Engineer: The target is CheW, a coupling protein in bacterial chemotaxis, from Campylobacterales.

Its sequence, possibly a single domain, is: MNFNIEDLDSDDMDDELFTISDAQQYFFFKSGGDIYALDVENVSEMIEYQDISKIPMMLPYIKGVTNIRGSIITVIDLLQRFNLGETKIGKKTSLVVMDSIALVIDEVHDVNTIADEDIKETLDFGFKIEKRFIKNMARYNDTYIAILNCDEVLNIDEISKIEGTS

The starting 72-residue minibinder is: GKKDVIRKIKLAIRLLARSKRNFKVVNVYYSFYKYMNLDSSKYAKLKYRAEQKVIRVEIAYIQALEEFEALN

Co-folded model of the target and the binder:
């Protein structure tokens, strides 16, 4: 079947799909008593917390691996990644799947946009987490939250290192 | 001509990136609504439409590449 590319460009303007995809979307979640945001483009899905198979000699914040729909996914305790302790497993504890890595979080919160005027530069003051993990600060529901730098939080080179890498 | 086919290829590359991003975003909304036990039927429909769009753009891209090779 032949498709004219110009027809595809012009006929795919579903207002609802277009509106969702044009604005920068964020996934909001809770960890360690705070709300954080991730670019939606970095998220695959959210699932309930499930048992993790520990792997010896991994970095402390790597809880291990789990099987998600036949794929082996590395699981990171986000609170440990932040050096803020361990996530306490509870009823709302969730896994945020981000390709081949999943984050343990306290609770899923929302998926929505943030207005451009509410996106702030990261200033060098008073953060609970390392500045390299923060892409931007944002005003959200009368508070300020960090939009996470996924490349730094999920740094593949750091995460893939194990004891005896020499 | 060759200029027209090159224009089609460039357009297809942009549409492919856009359509894949649209699918990814809609899929996260679908996952969120399902996870929160909210009515996800709207996003299931949007997800299907977005997925079909990616497929059609992929086909058009391959066709444009084949057309370019035929002019070689």
């Amino acid at each position: 079947m032949n498709f004219n590319i110009e027809d595809l460009d012009s006929d795919d303007m579903d207002d609802e799909l277009f509106t969702i995809s044009d604005a920068q979307q964020y996934f909001f979640f809770k960890s360690g008593g705070d709300i954080y945001a991730l670019d939606v483009e970095n998220v695959s899905e959210m699932i309930e917390y499930q048992d993790i198979s520990k792997i010896p000699m991994m970095l402390p914040y790597i809880k291990g691996v789990t099987n998600i729909r036949g794929s082996i996914i590395t699981v990171i305790d986000l609170l440990q990644r932040f050096n803020l302790g361990e996530t306490k497993i509870g009823k709302k504890t969730s896994l945020v799947v981000m390709d081949s890595i999943a984050l343990v979080i306290d609770e899923v919160h929302d998926v929505n946009t943030i207005a451009d005027e509410d996106i702030k530069e990261t200033l060098d003051f008073g953060f609970k987490i390392e500045k390299r993990f923060i892409k931007n600060m944002a005003r959200y529901n009368d508070t300020y939250i960090a939009i996470l730098n996924c490349d730094e939080v999920l740094n593949i080179d750091e995460i893939s290192k194990i004891e005896g890498t020499s | 001509g060759k200029k027209d086919v090159i224009r089609k290829i460039k357009l297809a590359i942009r549409l492919l990136a856009r359509s894949k991003r649209n699918f990814k975003v809609v899929n996260v909304y679908y996952s969120f609504y399902k996870y929160m036990n909210l009515d996800s039927s709207k996003y299931a429909k949007l997800k299907y439409r977005a997925e079909q769009k990616v497929i059609r753009v992929e086909i058009a891209y391959i066709q444009a590449l084949e057309e370019f090779e035929a002019l070689n």

Where does it sit?

Analyst: Its two helices cover CheW's acidic N-terminal region and strands around Met46 and Val108. All structures and binding effects here are computed estimates, with no experimental check.

Engineer: Each variant is compared with the parent sequence, the best so far. Edited residues are always the binder's, and their partners CheW's. What about Tyr29 to Phe and Tyr35 to Phe? The tyrosines hydrogen-bond to CheW's Gln25 and Ser94, respectively.

Analyst: The pair is predicted to be helpful and is carried forward. Both hydrogen bonds go, but the rings keep their packing, and Phe29 adds CheW's Ile20. These largely nonpolar patches may not repay burying hydroxyls.

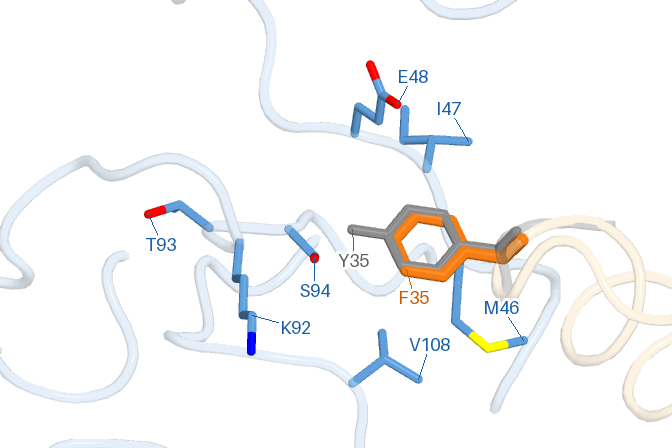
Tyr35 to Phe near Met46, Ser94 and Val108, with the old side chain gray, the new orange and target residues blue. The close-ups each come from a single predicted structure, whose polar contacts are dashed; a bond that most other predictions lack is treated as absent in the text.

Engineer: Asn22 to Arg and Ala64 to Leu? Asn22 touches CheW's Met13 and Ser21; Ala64 has no steady partner.

Analyst: A predicted gain, so this becomes the parent sequence. Arg22 forms salt bridges with CheW's Asp12 and Asp22, while Leu64 reaches Ile5. Charge pairing, nonpolar burial or both could contribute.

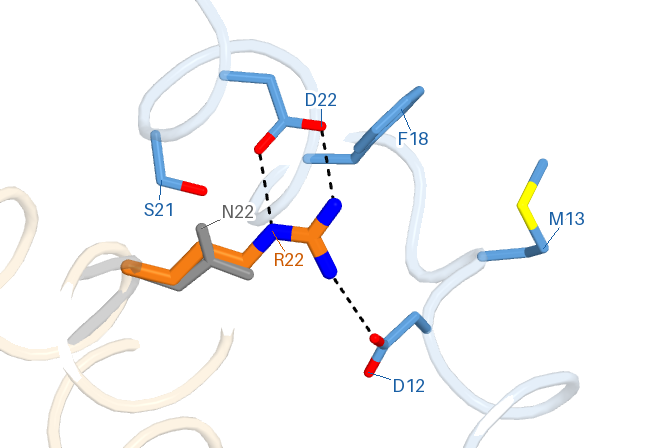
Asn22 to Arg among CheW's Asp12, Phe18 and Asp22.

Engineer: Leu11 to Ile, Arg18 to Met, Phe32 to Asn and Ala50 to Met? In order, they contact CheW's first helix, Asp9 and Asp12, the strands, and Leu17.

Analyst: That is predicted to bind far worse. Met18 makes no salt bridges, and Asn32 retains only CheW's Val111. Losing the broad aromatic cover is a likely cause.

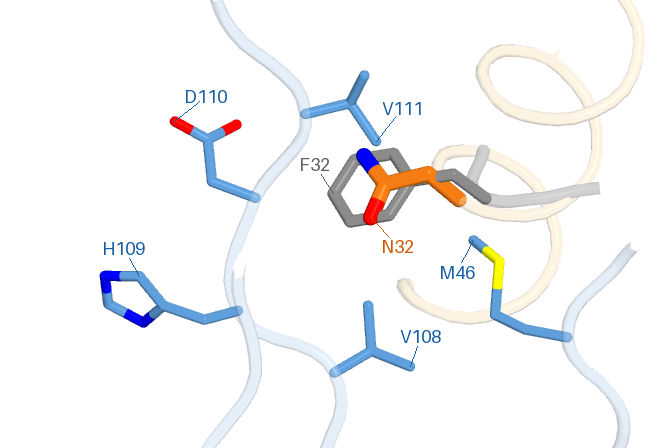
Phe32 to Asn beside CheW's Met46, Val108 and Val111.

Engineer: Phe29 to Ser and Ala60 to Ile? Phe29 lies against CheW's Ile20, Gln25 and Val111, and Ala60 against Phe3.

Analyst: The predicted loss is large. Ile60 adds CheW's Ile5 and Leu8, but Ser29 only grazes Val111, probably leaving a hollow that the extra packing cannot offset.

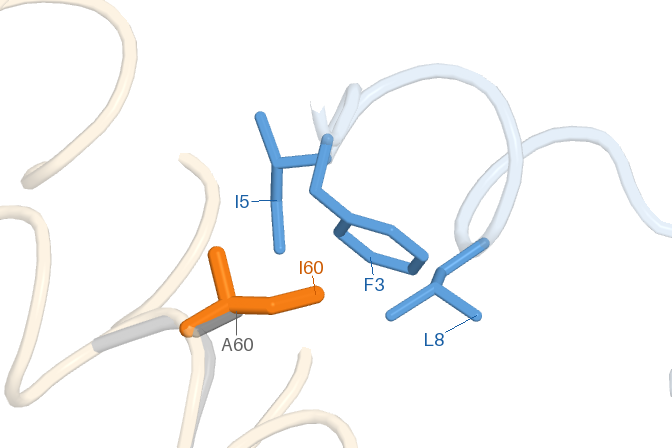
Ala60 to Ile near CheW's Phe3, Ile5 and Leu8.

Engineer: Phe35 to Thr and Tyr43 to Lys? Phe35 spans CheW's Met46 through Glu48 and Val108; Tyr43 meets Ile20.

Analyst: Together they are predicted to be very harmful. Thr35 hydrogen-bonds to CheW's Met46 backbone and Lys43 pairs with Glu16, but these polar links seem poor substitutes for ring packing.

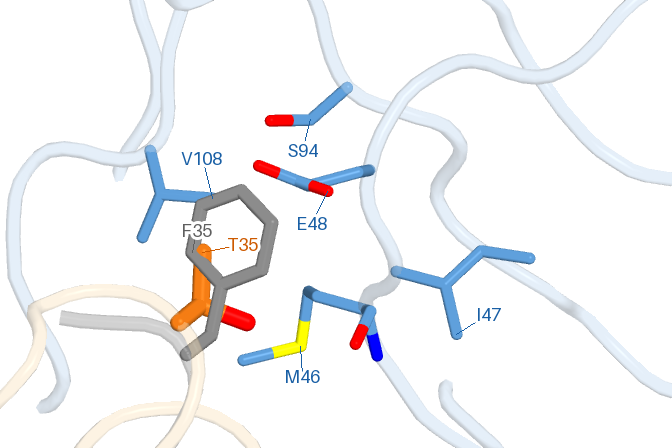
Phe35 to Thr beside CheW's Met46, Ile47 and Val108.

Engineer: Lys8 to Tyr and Leu11 to Phe? Both touch CheW's Ile5, and Leu11 also Glu6 and Asp9.

Analyst: They are predicted to be harmless, but without a gain the parent sequence stays. Phe11 keeps the same partners and Tyr8 adds CheW's Met1, suggesting room for bulk without much reward.

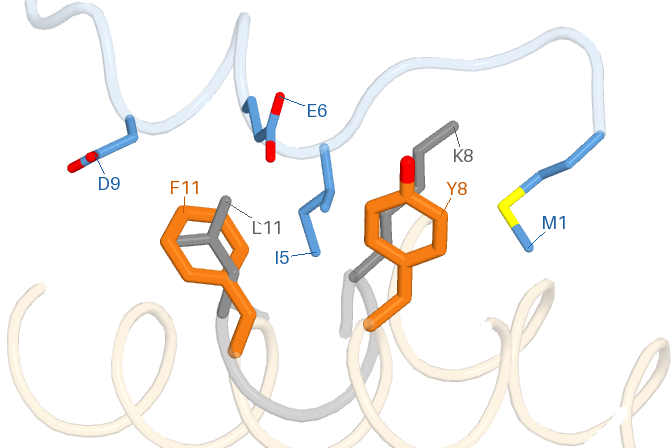
Leu11 to Phe and Lys8 to Tyr near CheW's Met1, Ile5 and Asp9.

Engineer: Leu15 to Phe, Arg22 to Lys, Phe32 to Tyr and Ile59 to Lys? Their CheW partners include Leu8, Asp12, Val108 and Phe3, respectively.

Analyst: This variant is predicted to bind worse. The rings retain most contacts, but Lys22 trades its bridges for one to CheW's Asp11, and Lys59 leaves Phe3. Reduced packing may matter, though no edit is isolated.

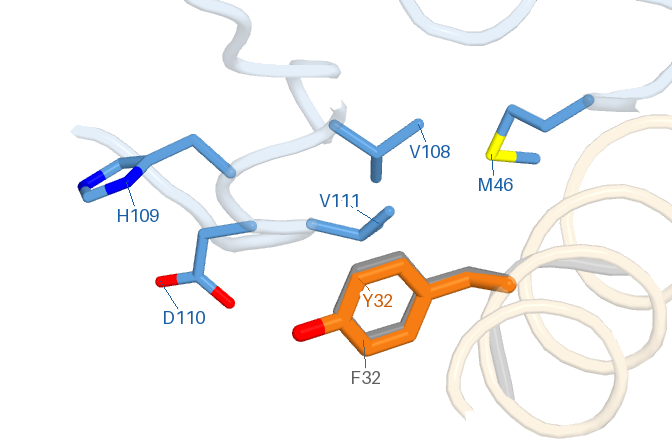
Phe32 to Tyr among CheW's Met46, Val108 and His109.

Engineer: Lys53 to Arg and Arg56 to Lys? Lys53 engages CheW's Leu8 and Asp12; Arg56 rests on Phe3 and Leu8.

Analyst: Predicted binding is about the same. Those partners all remain, plausibly because both side chains stay long and positive.

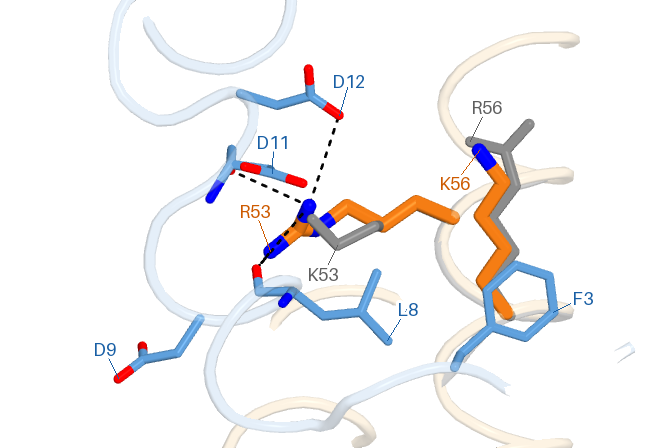
Lys53 to Arg and Arg56 to Lys near CheW's Phe3, Leu8 and Asp12.

Engineer: Lys42 to Arg and Leu46 to Asn? Lys42 pairs with CheW's Glu16, and Leu46 touches Glu16 and Leu17.

Analyst: A predicted loss. Arg42 has no steady partner, and Asn46 keeps only CheW's Leu17. A polar amide may suit that nonpolar neighbor poorly.

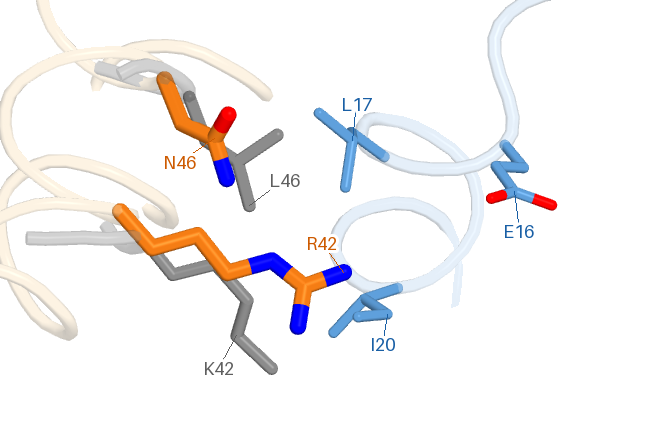
Leu46 to Asn and Lys42 to Arg beside CheW's Glu16 and Leu17.

Engineer: Arg22 to Asn, Phe29 to Gln, Lys53 to Asp and Gln63 to Phe? Arg22 and Lys53 bridge to CheW's Asp12, Phe29 covers Ile20, and Gln63 hydrogen-bonds to Met1 and Asn2.

Analyst: The set is predicted to be strongly harmful. All those interactions vanish, although Phe63 finds CheW's Phe3. Losing the ring at 29 and placing Asp53 near target acids are both plausible costs.

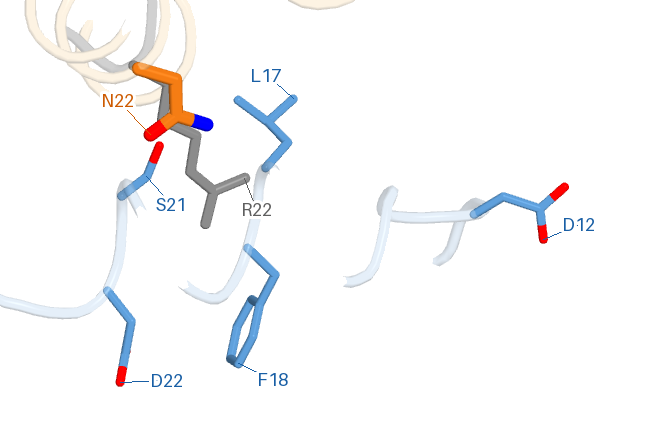
Arg22 to Asn near CheW's Asp12, Ser21 and Asp22.

Engineer: Leu46 to Asn with Ile59 to Val? The originals touch CheW's Glu16 and Leu17, and Phe3, respectively.

Analyst: The pair is predicted to bind worse. Val59 keeps its partner, while Asn46 hardly reaches CheW's Leu17. Asparagine again looks suspect, though it never appears alone.

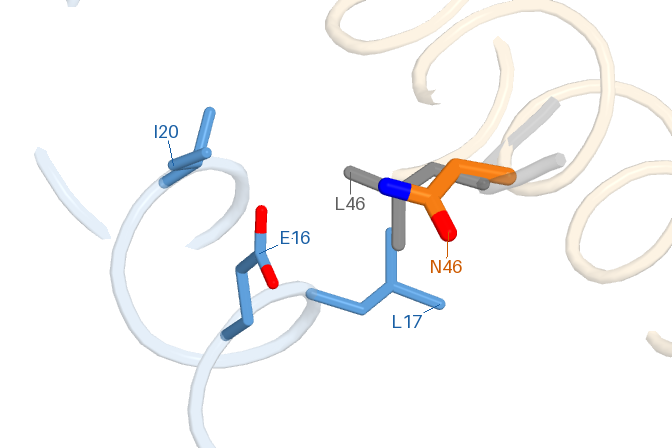
Leu46 to Asn with CheW's Glu16, Leu17 and Ile20.

Engineer: Leu11 to Lys and Lys24 to Tyr? Leu11 lies along CheW's first helix; Lys24 hydrogen-bonds to the Glu41 backbone.

Analyst: These are predicted to be harmful. Lys11 gains bridges to CheW's Glu6 and Asp9, but Tyr24 disengages. The new charge pairs may not cover that loss and the cost of shedding water.

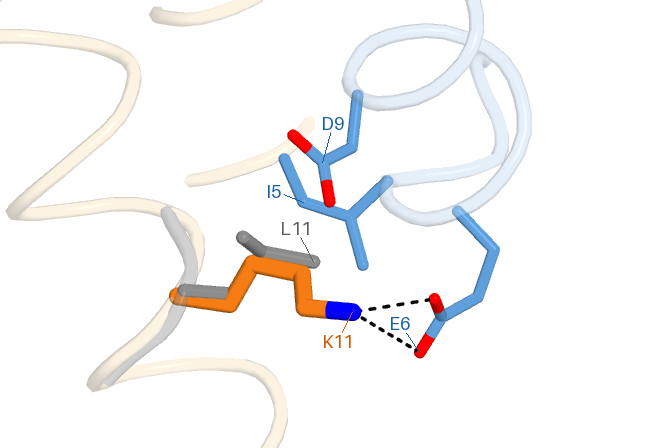
Leu11 to Lys beside CheW's Ile5, Glu6 and Asp9.

Engineer: Lys8 to Met, Arg22 to Leu, Val25 to Thr and Ala50 to Leu? Their respective CheW contacts include Ile5, Asp12, Val40 and Leu17.

Analyst: A large predicted loss follows. Leu22 cannot form salt bridges, and Thr25 brings a hydroxyl near CheW's nonpolar Ile20 and Val40. Either polarity mismatch could be responsible.

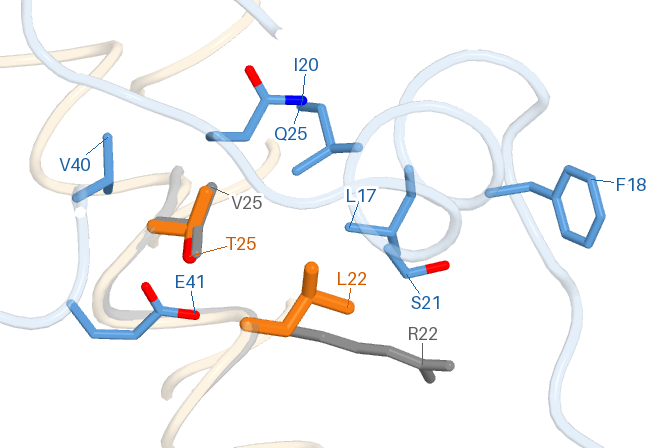
Val25 to Thr and Arg22 to Leu near CheW's Ile20, Ser21 and Val40.

Engineer: Leu11 to Phe and Tyr43 to Gln? Leu11 meets CheW's first helix, and Tyr43 its Ile20.

Analyst: That is predicted to bind worse. Phe11 holds its contacts, while Gln43 has no steady ones. Since Phe11 is tolerated alongside Tyr8, the missing ring at 43 is the likelier cause.

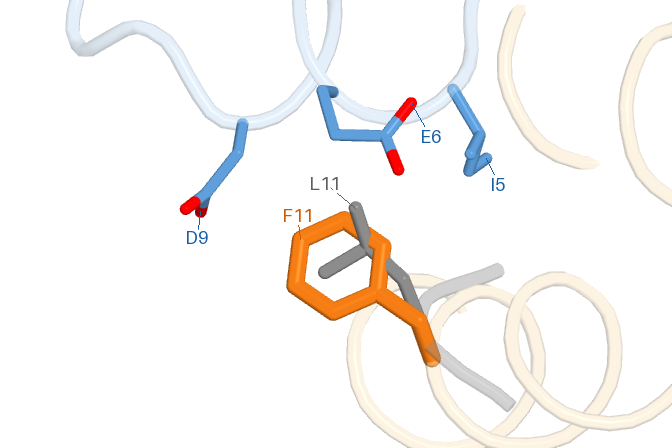
Leu11 to Phe among CheW's Ile5, Glu6 and Asp9.

Engineer: Arg7 to Lys and Arg56 to Lys? Arg7 pairs with CheW's Glu6; Arg56 touches Phe3 and Leu8.

Analyst: The edits are predicted to be harmless. Lys56 preserves the packing and Lys7 drops the bridge, which therefore seems dispensable.

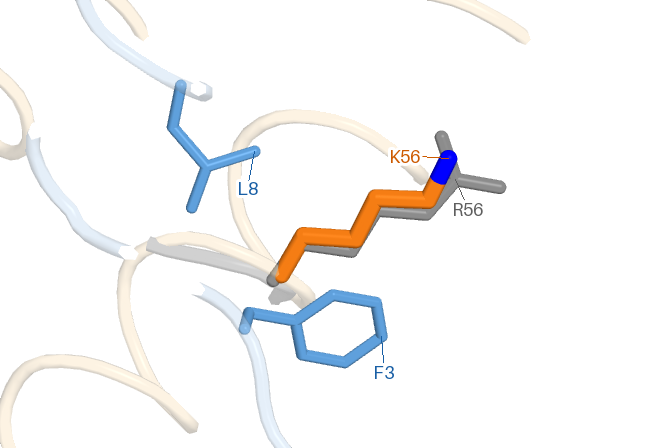
Arg56 to Lys beside CheW's Phe3 and Leu8.

Engineer: Leu11 to Met, Arg21 to Ala, Lys24 to Gln and Arg56 to Tyr? Arg21 and Lys24 engage CheW's Glu41, and the others its N-terminal region.

Analyst: There is a predicted loss. Met11, Gln24 and Tyr56 keep their partners, but Ala21 loses contact, so the missing bridge to CheW's Glu41 may contribute.

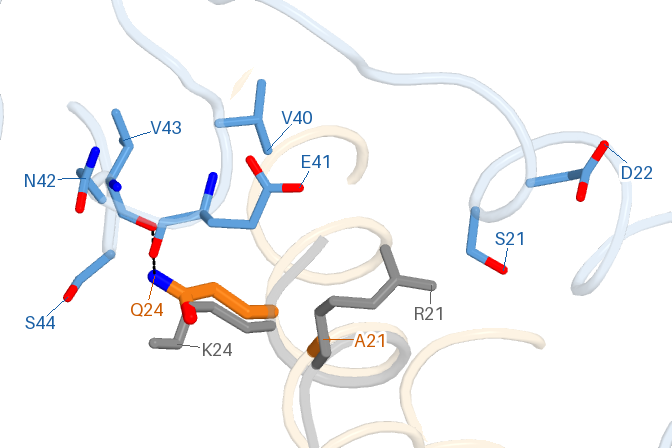
Lys24 to Gln and Arg21 to Ala near CheW's Ser21, Glu41 and Val43.

Engineer: Arg22 to Ser and Ala50 to Leu? Arg22 bridges CheW's Asp12 and Asp22; Ala50 touches Leu17.

Analyst: Little change is predicted. Ser22 hydrogen-bonds to CheW's Ser21 and Leu17 backbone, Leu50 keeps its partner, and binder Arg18 picks up target Asp22. That may compensate for the lost bridges.

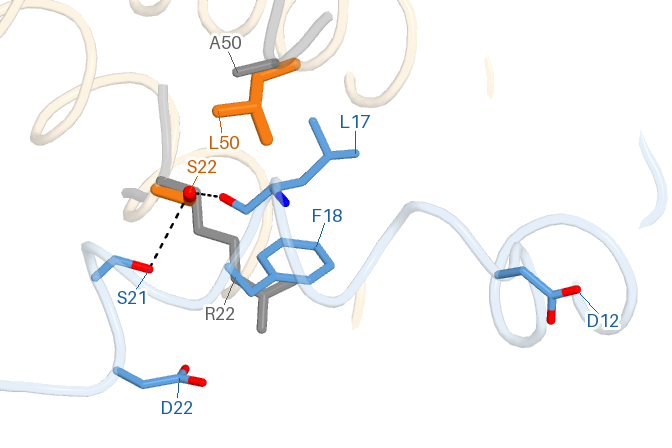
Arg22 to Ser and Ala50 to Leu beside CheW's Leu17, Phe18 and Ser21.

Engineer: Val26 to Thr and Phe35 to Ser? Val26 contacts CheW's Leu17, and Phe35 the strands.

Analyst: This pair is predicted to be harmful. Both new side chains merely brush the target, so lost nonpolar packing is the probable reason.

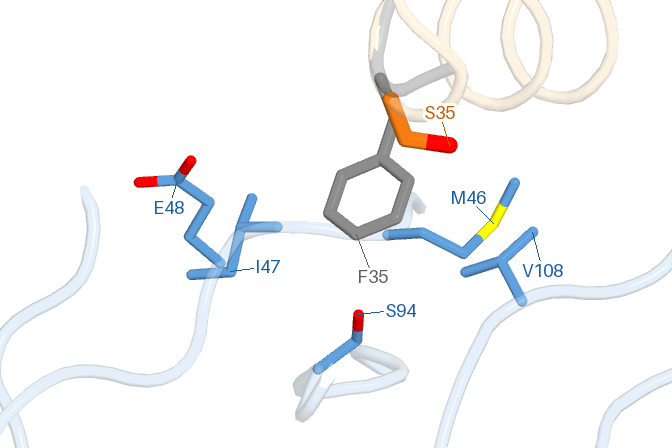
Phe35 to Ser near CheW's Met46, Glu48 and Val108.

Engineer: Arg18 to Lys, Val28 to Ala, Lys42 to Phe and Leu46 to Ala? Arg18 bridges CheW's Asp9 and Asp12, Val28 touches Val40 and Val43, Lys42 pairs with Glu16, and Leu46 meets Glu16 and Leu17.

Analyst: The variant is predicted to bind better and becomes the parent sequence. Lys18 disengages, Ala28 keeps CheW's Val40, and Phe42 and Ala46 meet Leu17. Binder Val26 now reaches target Phe18 and Ile20. Perhaps that loop settles into a better nonpolar seat, but no single edit can take the credit.

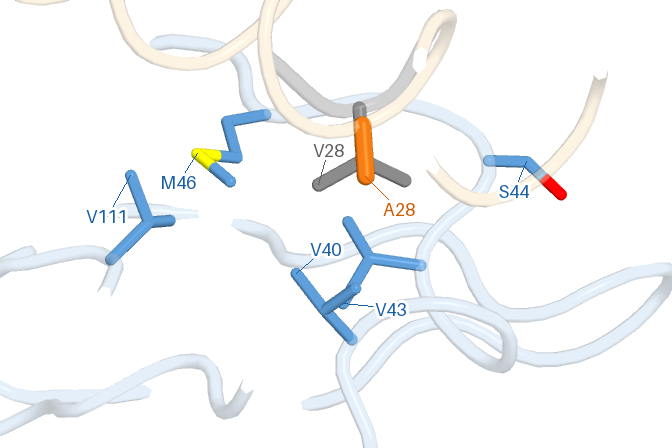
Val28 to Ala among CheW's Val40, Val43 and Met46.

Engineer: Which design is best overall?

Analyst: That one, which is predicted to bind far better than the start. It carries Lys18, Arg22, Ala28, Phe29, Phe35, Phe42, Ala46 and Leu64.

Its sequence is: GKKDVIRKIKLAIRLLAKSKRRFKVVNAFYSFYKFMNLDSSFYAKAKYRAEQKVIRVEIAYIQLLEEFEALN

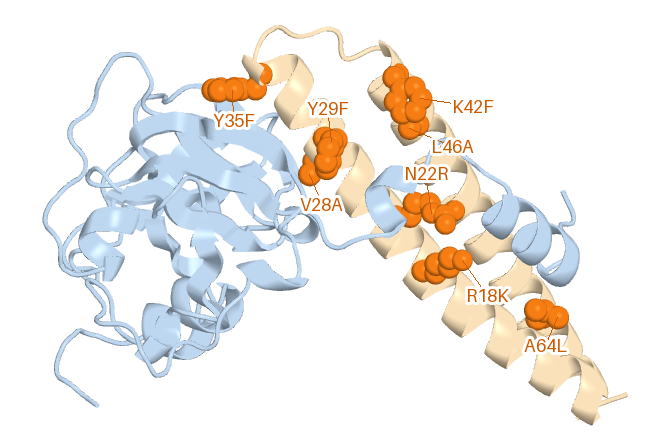
The final complex, with CheW pale blue, the binder pale orange and side chains that differ from the start as orange spheres.

Engineer: What does CheW want from a binder?

Analyst: The predictions favor phenylalanines at binder positions 29, 32 and 35 over the target's strands, with Val25, Val26, Phe42 and Tyr43 around CheW's Leu17 to Ile20. Alanine can suffice at binder positions 28 and 46. Nonpolar side chains at 11, 15, 59 and 64 suit the target's N-terminal region. Binder Arg22 and Lys53 complement CheW's Asp12, though a hydrogen-bonding serine can serve at 22, and Arg21 and Lys24 seem worth keeping.

Because the edits come in groups, these preferences are inferences. The predictions disfavor replacing the interface rings with polar side chains, putting asparagine at binder position 46 or an acid at 53, and trading nonpolar packing for extra salt bridges.